# A minibinder against a copper amine oxidase N-terminal domain-containing protein

## The starting design and its site

The starting design was a 65-residue minibinder modelled against an exposed strand edge of a copper amine oxidase N-terminal domain-containing protein from *Paenibacillus uliginis*. Every structure and every effect on binding described here came from prediction, and none was measured.

Target sequence: MWGWGGNKRFALGVPRNSIDGIVYTPQRMQTPINVTINGELLTSSFPSIMSNSQITIPLKDTAKALRAELVITPSSSDTAKTLYTIKHNQTSASFRINQLQGEVNGKKVTLSSPPYITPGAIMIPVSLLKQMGLEVTWNSKLSELSISSK

Starting binder sequence: QNYYWREFKWIVEDEDGERWLLTAEVPIPEGVVIDEARRREIFRRVMRRVRRDNPKIRLRLLRLQ

A model of the two together, with the target as the first chain:
């Protein structure tokens, strides 16, 4: 039998996630995690997220817990995005939203995932903090990320 | 017209009360005096750019650096 009338979902090549006739973007698994910074629980309205083995954390609350300085530098070019900088002790790290290239103390680094904006929060990959020289430890049993200045 | 690049810094605050250092390099014609009115104009231009590129972030001036 020609199977074309028997199951439109499969015969038309439409993804399984279009159950009601609306094609959905595939959802990634996102797991909220607990974060401690220098032994204290990070308190934020925006959860830190584990997705595809990549951890993103809220920039502003993280900087506050580290007593780091935040710098914003708008681009002079229409083709470049705003530069964000976090300064902790004598280390400066910079990034742009949705870009994998960042900088630490003037040297280019590749981020593990792109920084992004959600409503009310800028989310950064925890790899940026590792590249700044902070100690970062993941405990999979407790779903807990620990960040230490030393 | 000859220009030089001058760095400007402002302390700004977002709607959550978090402070940021806003920096920008701006071309200034030689011979132009940077008075208070000119500084406010420069701040407005820089903030227009920030808002355009970051429409979800609202910043207000706390002080000049």
């Amino acid at each position: 039998m020609w199977g074309w009338g028997g199951n439109k979902r499969f015969a038309l090549g439409v993804p399984r996630n279009s159950i009601d006739g609306i094609v959905y973007t595939p959802q990634r698994m996102q797991t909220p995690i607990n974060v401690t910074i220098n032994g204290e629980l990070l308190t934020s309205s925006f959860p830190s997220i584990m997705s595809n083995s990549q951890i993103t954390i809220p920039l502003k609350d993280t900087a506050k817990a580290l007593r780091a300085e935040l710098v914003i530098t708008p681009s002079s070019s229409d083709t470049a995005k705003t530069l964000y900088t976090i300064k902790h002790n004598q280390t400066s790290a910079s990034f742009r939203i949705n870009q994998l290239q960042g900088e630490v103390n003037g040297k280019k680094v590749t981020l593990s995932s792109p920084p992004y904006i959600t409503p009310g929060a800028i989310m950064i990959p925890v790899s940026l903090l590792k590249q700044m020289g902070l100690e970062v430890t993941w405990n999979s049993k407790l779903s807990e990320l620990s960040i230490s200045s030393k | 017209q000859n220009y030089y690049w001058r760095e400007f810094k402002w302390i700004v605050e977002d709607e959550d009360g978090e402070r940021w250092l806003l920096t920008a390099e701006v071309p200034i014609p030689e011979g132009v005096v940077i008075d208070e009115a000119r500084r406010r104009e420069i701040f407005r231009r820089v903030m227009r750019r920030v808002r355009r590129d970051n429409p979800k972030i609202r910043l207000r001036l706390l002080r000049l650096q």

The binder's second strand paired with the target through backbone hydrogen bonds from Leu21 and Thr23 to target Leu70 and Ile72. Binder Trp20 lay against target Lys60, Leu70, Ile72 and Tyr84, while Leu22, Val46, Arg49 and Val50 gathered around target Pro74. At one end, binder Asp14 and Asp16 formed salt bridges with target Lys60. At the other, Arg49 and Arg52 on the binder's helix paired with target Asp78. Each candidate was compared with the working design, the best-ranked sequence up to that point.

## The paired strand and the Tyr84 patch

The first candidate, V26A, ranked worse than the starting design. Binder Val26, on the second strand, had made no persistent contact with the target, yet with alanine the complex could not be modelled reliably. The contacts did not explain this, although valine favors strands more than alanine does and may have supported the binder's fold.

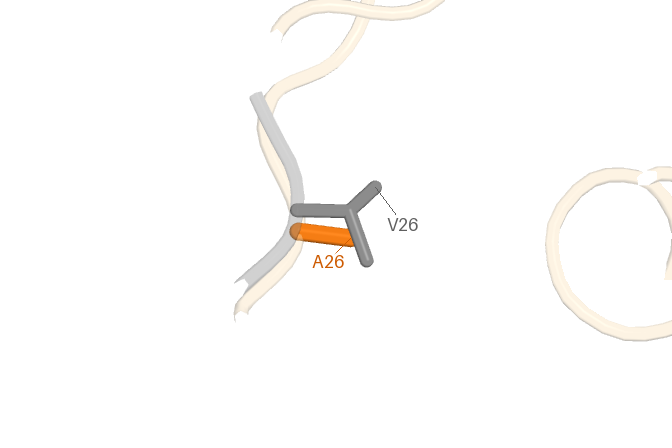
The V26A site, with no target residue near enough to draw; close-ups show the old side chain in gray, the new one in orange and target residues in blue. In every panel, a dashed line is a polar contact in that particular model; the text goes by what most predictions agree on, which may be fewer bonds.

N54L also ranked worse. From the loop after the helix, binder Asn54 had rested against target Thr82 and hydrogen-bonded to both it and Tyr84. Leucine is similar in size but has no amide to engage these hydroxyl-bearing residues, which may be why its placement on the target was uncertain.

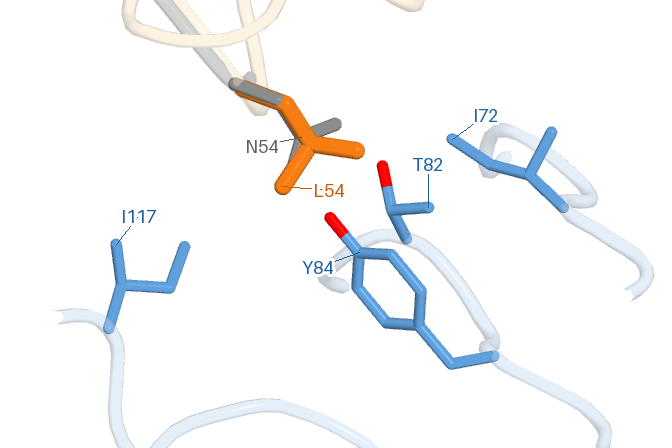
N54L laid onto the earlier design's pose, with target Ile72, Thr82, Tyr84 and Ile117.

With L21Q, the ranking fell. Binder Leu21 had joined the strand pairing through its backbone while its side chain covered target Val71. Glutamine gave no dependable binding arrangement. It has the same backbone groups, so the likelier cause was a polar side chain facing a hydrophobic one.

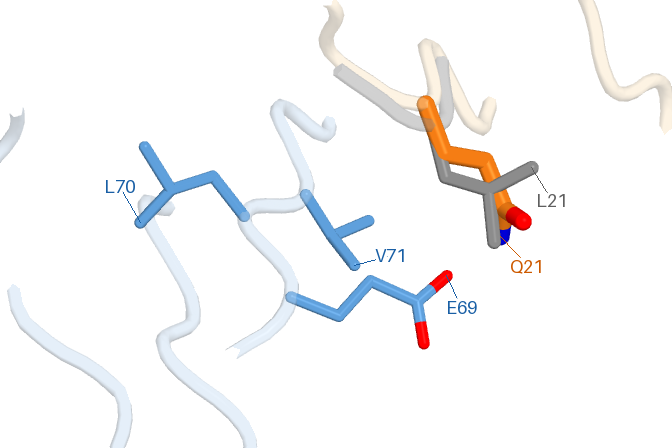
L21Q beside target Glu69, Leu70 and Val71.

L21Y ranked about level with the working design. Tyrosine preserved the backbone bonds to target Leu70 and Ile72, still covered Val71 and also reached Glu69, while binder Trp20 gained contact with target Leu59. The ring apparently supplied the nonpolar surface that glutamine lacked, but the added contacts brought no advantage, and leucine stayed.

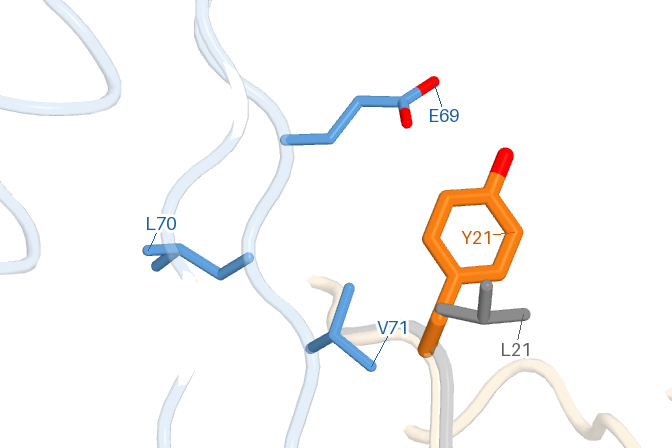
L21Y beside target Glu69, Leu70 and Val71.

The candidate carrying T23F ranked worse. Binder Thr23 had made backbone hydrogen bonds with target Ile72 and a further hydrogen bond to Thr73. With phenylalanine, the prediction did not settle on a trustworthy complex, plausibly because the hydroxyl was gone from beside Thr73.

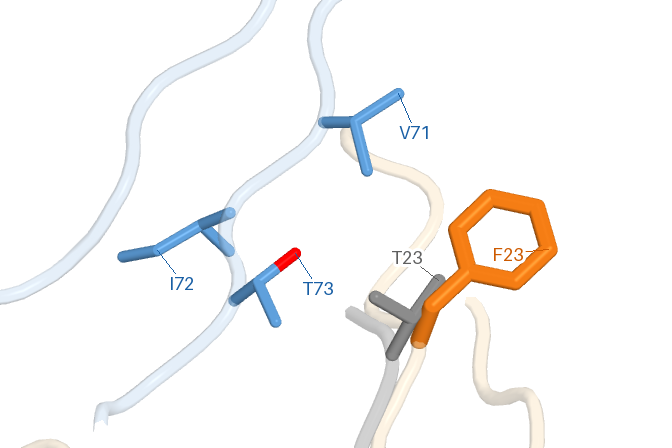
T23F laid onto the earlier design's pose, with target Val71, Ile72 and Thr73.

## The flanks of the strand pairing

E18S ranked far better and became the working design. Binder Glu18, early in the second strand, had leaned on target Lys60 without forming a salt bridge. Serine only grazed that lysine, and binder Trp20 added a contact with target Val71. Because Asp14 and Asp16 already paired with Lys60, a further long, acidic side chain may have crowded the site, and shortening it may have let the strand seat more closely.

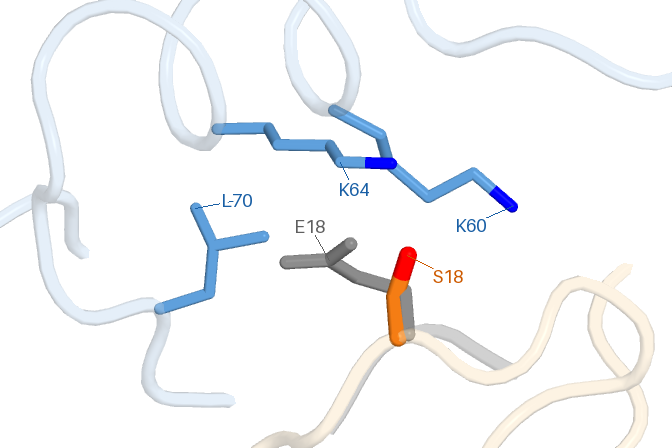
E18S with target Lys60, Lys64 and Leu70.

Made on this new background, I57V ranked far worse. Binder Ile57, in the loop after the helix, had lain against target Tyr84. Valine, shorter by one carbon, made only glancing contact with Tyr84 and Ile117, although binder Ala24 gained contact with target Pro74. Looser packing in this corner or within the binder may have contributed, but the contacts hardly accounted for so large a fall.

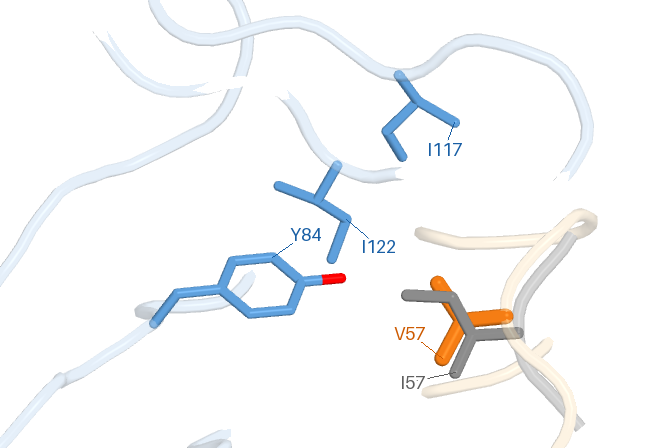
I57V with target Tyr84, Ile117 and Ile122.

T23I came out far worse in the ranking. The bonds that binder Thr23 had made to target Ile72 and Thr73 gave way to a complex of doubtful geometry. Isoleucine shares threonine's branching and preference for strands, so this result, alongside T23F, suggested a need for the hydroxyl. Both replacements were also larger, however, and size could not be excluded.

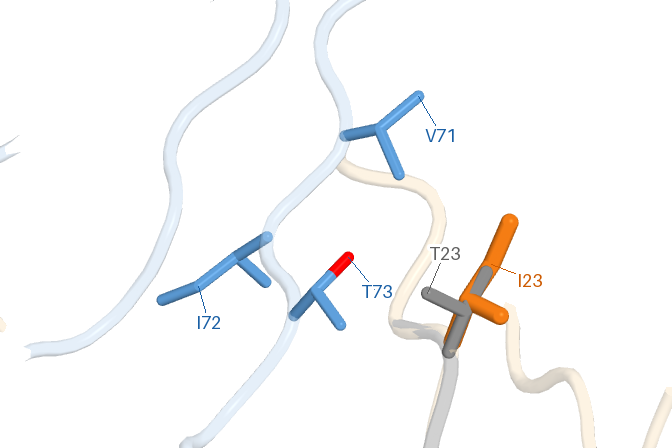
T23I beside target Val71, Ile72 and Thr73.

W10F ranked better and was carried forward with E18S. Neither tryptophan nor phenylalanine at this position in the binder's first strand touched the target consistently. Elsewhere, binder Asp53 came to rest against target Lys81 and Thr82 and hydrogen-bonded to the Thr82 backbone. Binder Arg49 lost its bond to the target's Ser75 backbone, and Ile57 lost contact with Tyr84, showing that this contact was not itself essential. The smaller ring may have altered the binder's internal packing and so shifted the end of the helix.

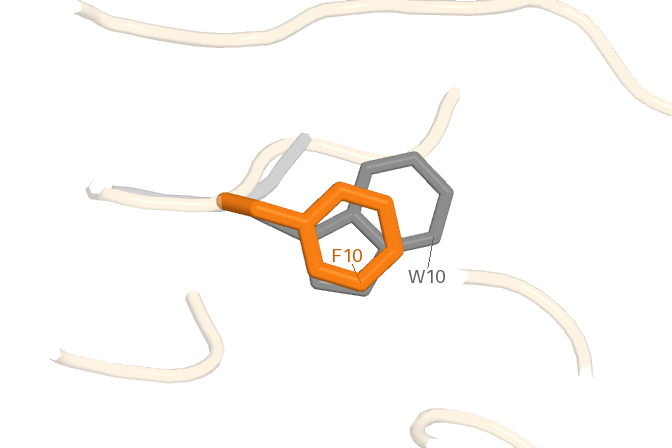
The W10F site, with no target residue near enough to draw.

## The charged contacts

D14L ranked far worse than the working design. Binder Asp14, on the first strand, had formed a salt bridge with target Lys60. Leucine cannot do so, and the binder adopted a different pose in which Leu14 met target Phe10. The charge pair seemed to help fix where the binder sat.

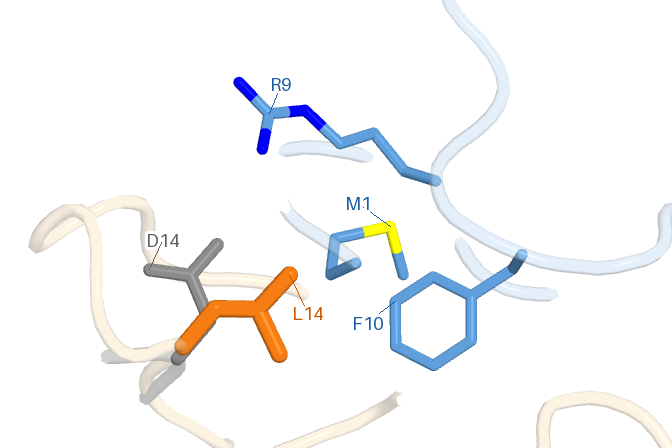
D14L with the old binder laid onto the new pose, showing target Met1, Arg9 and Phe10.

A worse ranking followed R52D. The mutation removed the salt bridge between the binder's helix and target Asp78 at this position, and the new aspartate found no lasting partner. Binder Arg49 regained its bond to the Ser75 backbone, and Ile57 contacted target Tyr84 and Ile122. These gains evidently did not offset replacing a long, positive side chain with a short, negative one near Asp78.

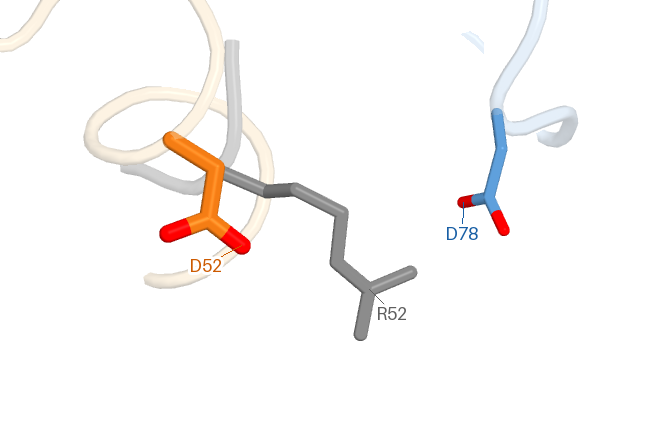
R52D near target Asp78.

For D14Q, the ranking was far worse. The salt bridge to target Lys60 was lost and the binder was again repositioned, leaving its Gln14 just brushing target Trp4. Glutamine can hydrogen-bond but is neutral. Its similarity in outcome to leucine suggested that polarity alone was insufficient and that the position needed aspartate's charge, perhaps with its short reach.

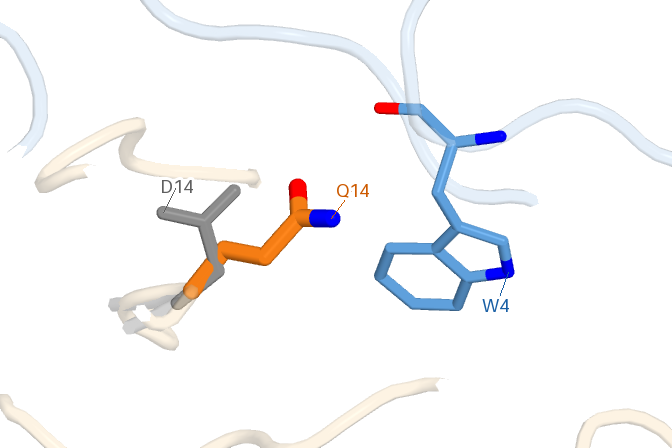
D14Q with the old binder laid onto the new pose, showing target Trp4.

## The hydrophobic center and the binder's loops

L22M ranked worse. Methionine touched the same target residues, Ile72 and Pro74, as binder Leu22 had in the middle of the paired strand. Binder Arg49 recovered its bond to the Ser75 backbone, but contacts between Thr23 and target Val71, and between Asp53 and target Lys81, disappeared. The flexible, unbranched methionine may have held the neighboring structure less firmly than leucine.

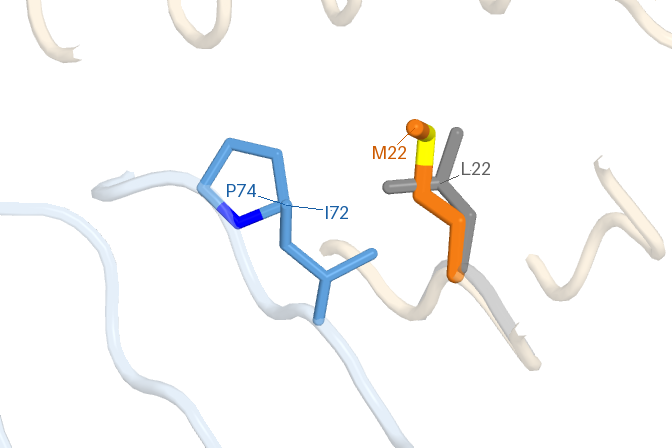
L22M against target Ile72 and Pro74.

L21Y, now combined with E18S and W10F, ranked worse. As before, tyrosine kept the backbone pairing and touched target Glu69 and Val71. Binder Arg49 bonded to the Ser75 backbone, but Asp53 lost the contacts with target Lys81 and Thr82 that had arrived with W10F. A mutation that was neutral in the starting design was therefore costly here, possibly because it undid that adjustment.

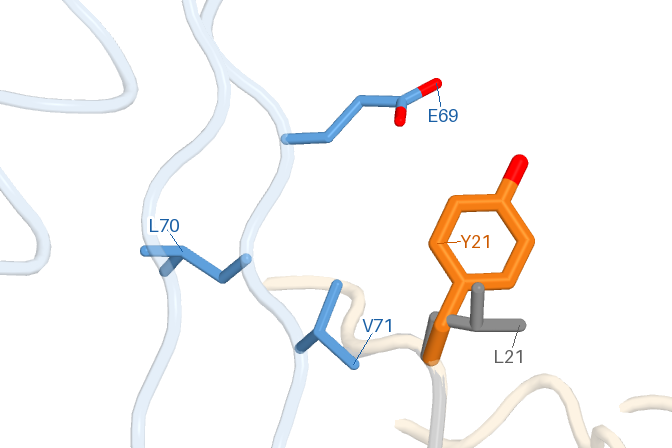
L21Y in the later background, with target Glu69, Leu70 and Val71.

The D16Y candidate ranked far worse. Binder Asp16, in the turn between the first and second strands, had shared target Lys60 with Asp14. Tyrosine made no sustained target contact, and the binder took up another pose. Together with the Asp14 mutations, this implied that neither aspartate could maintain the arrangement alone, although the bulky ring may also have disturbed the turn.

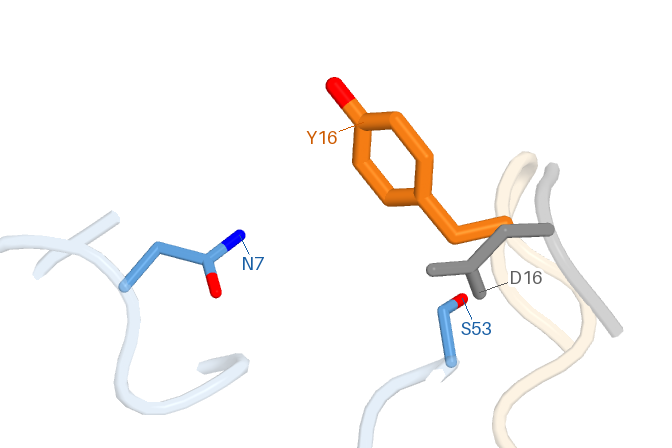
D16Y with the old binder laid onto the new pose, showing target Asn7 and Ser53.

K56G ranked better and was retained. Neither lysine nor glycine in this binder loop made regular contact with the target, and binder Asp53 lost its close packing against target Thr82, so the contacts offered no explanation. Glycine allows backbone angles that other residues disfavor and may have eased the loop carrying Asn54.

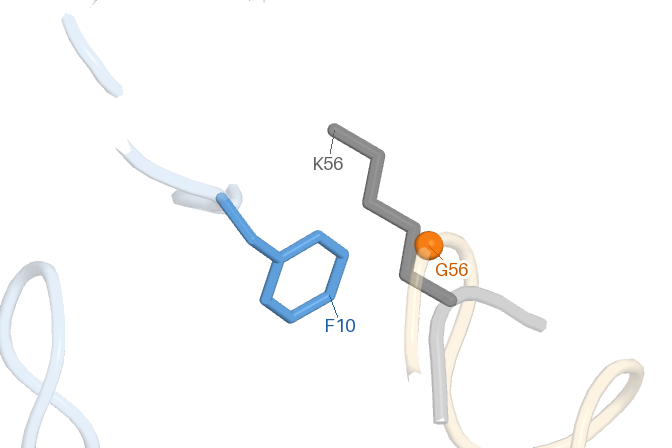
K56G with target Phe10.

## The resulting interface

The best design overall combined W10F, E18S and K56G. It ranked far better than the starting design, and its interface was predicted with confidence.

Final binder sequence: QNYYWREFKFIVEDEDGSRWLLTAEVPIPEGVVIDEARRREIFRRVMRRVRRDNPGIRLRLLRLQ

None of the mutated side chains made a firm contact with the target, so their benefit was probably indirect. The strand pairing and Lys60 salt bridges persisted. Binder Arg49 now lay against target Pro74 and Ser76, while Arg52 engaged Asp78 and the backbone of Ser75 and Ser77.

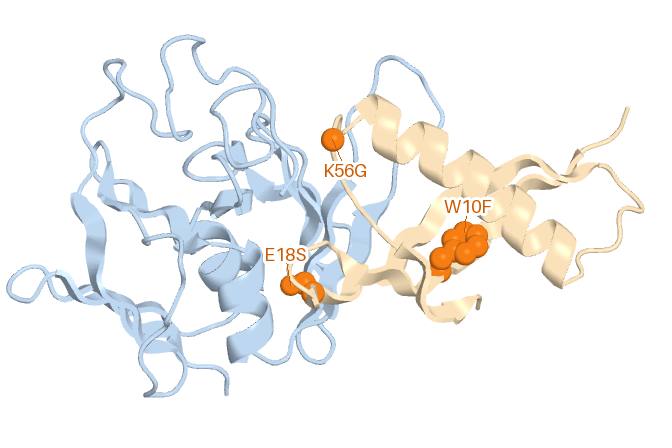
The final complex, with the target in pale blue, the binder in pale orange and the side chains that differ from the start as orange spheres.

## What the target asks of a binder

The predictions favored a binder strand paired with target Leu70 and Ile72 and supported by hydrophobic side chains. Binder Trp20 spanned target Lys60, Leu70, Val71, Ile72 and Tyr84, Leu21 covered Val71, and Leu22 met Ile72 and Pro74, with Ala24 and Val50 also against Pro74. Leucine was the best choice tried at positions 21 and 22.

Around this center, the predictions favored matched polar partners: aspartates at binder positions 14 and 16 for target Lys60, threonine at 23 for Thr73, arginine at 52 for Asp78, and asparagine at 54 for Thr82 and Tyr84, with Asp53 also bonding to Thr82. They preferred a small, neutral serine at binder position 18, phenylalanine at 10 and glycine at 56.

The changes to avoid, by the same predictions, were removing either aspartate at Lys60, reversing the charge facing Asp78, making binder Thr23 or Asn54 hydrophobic, placing glutamine over target Val71, and shortening binder Val26 or Ile57.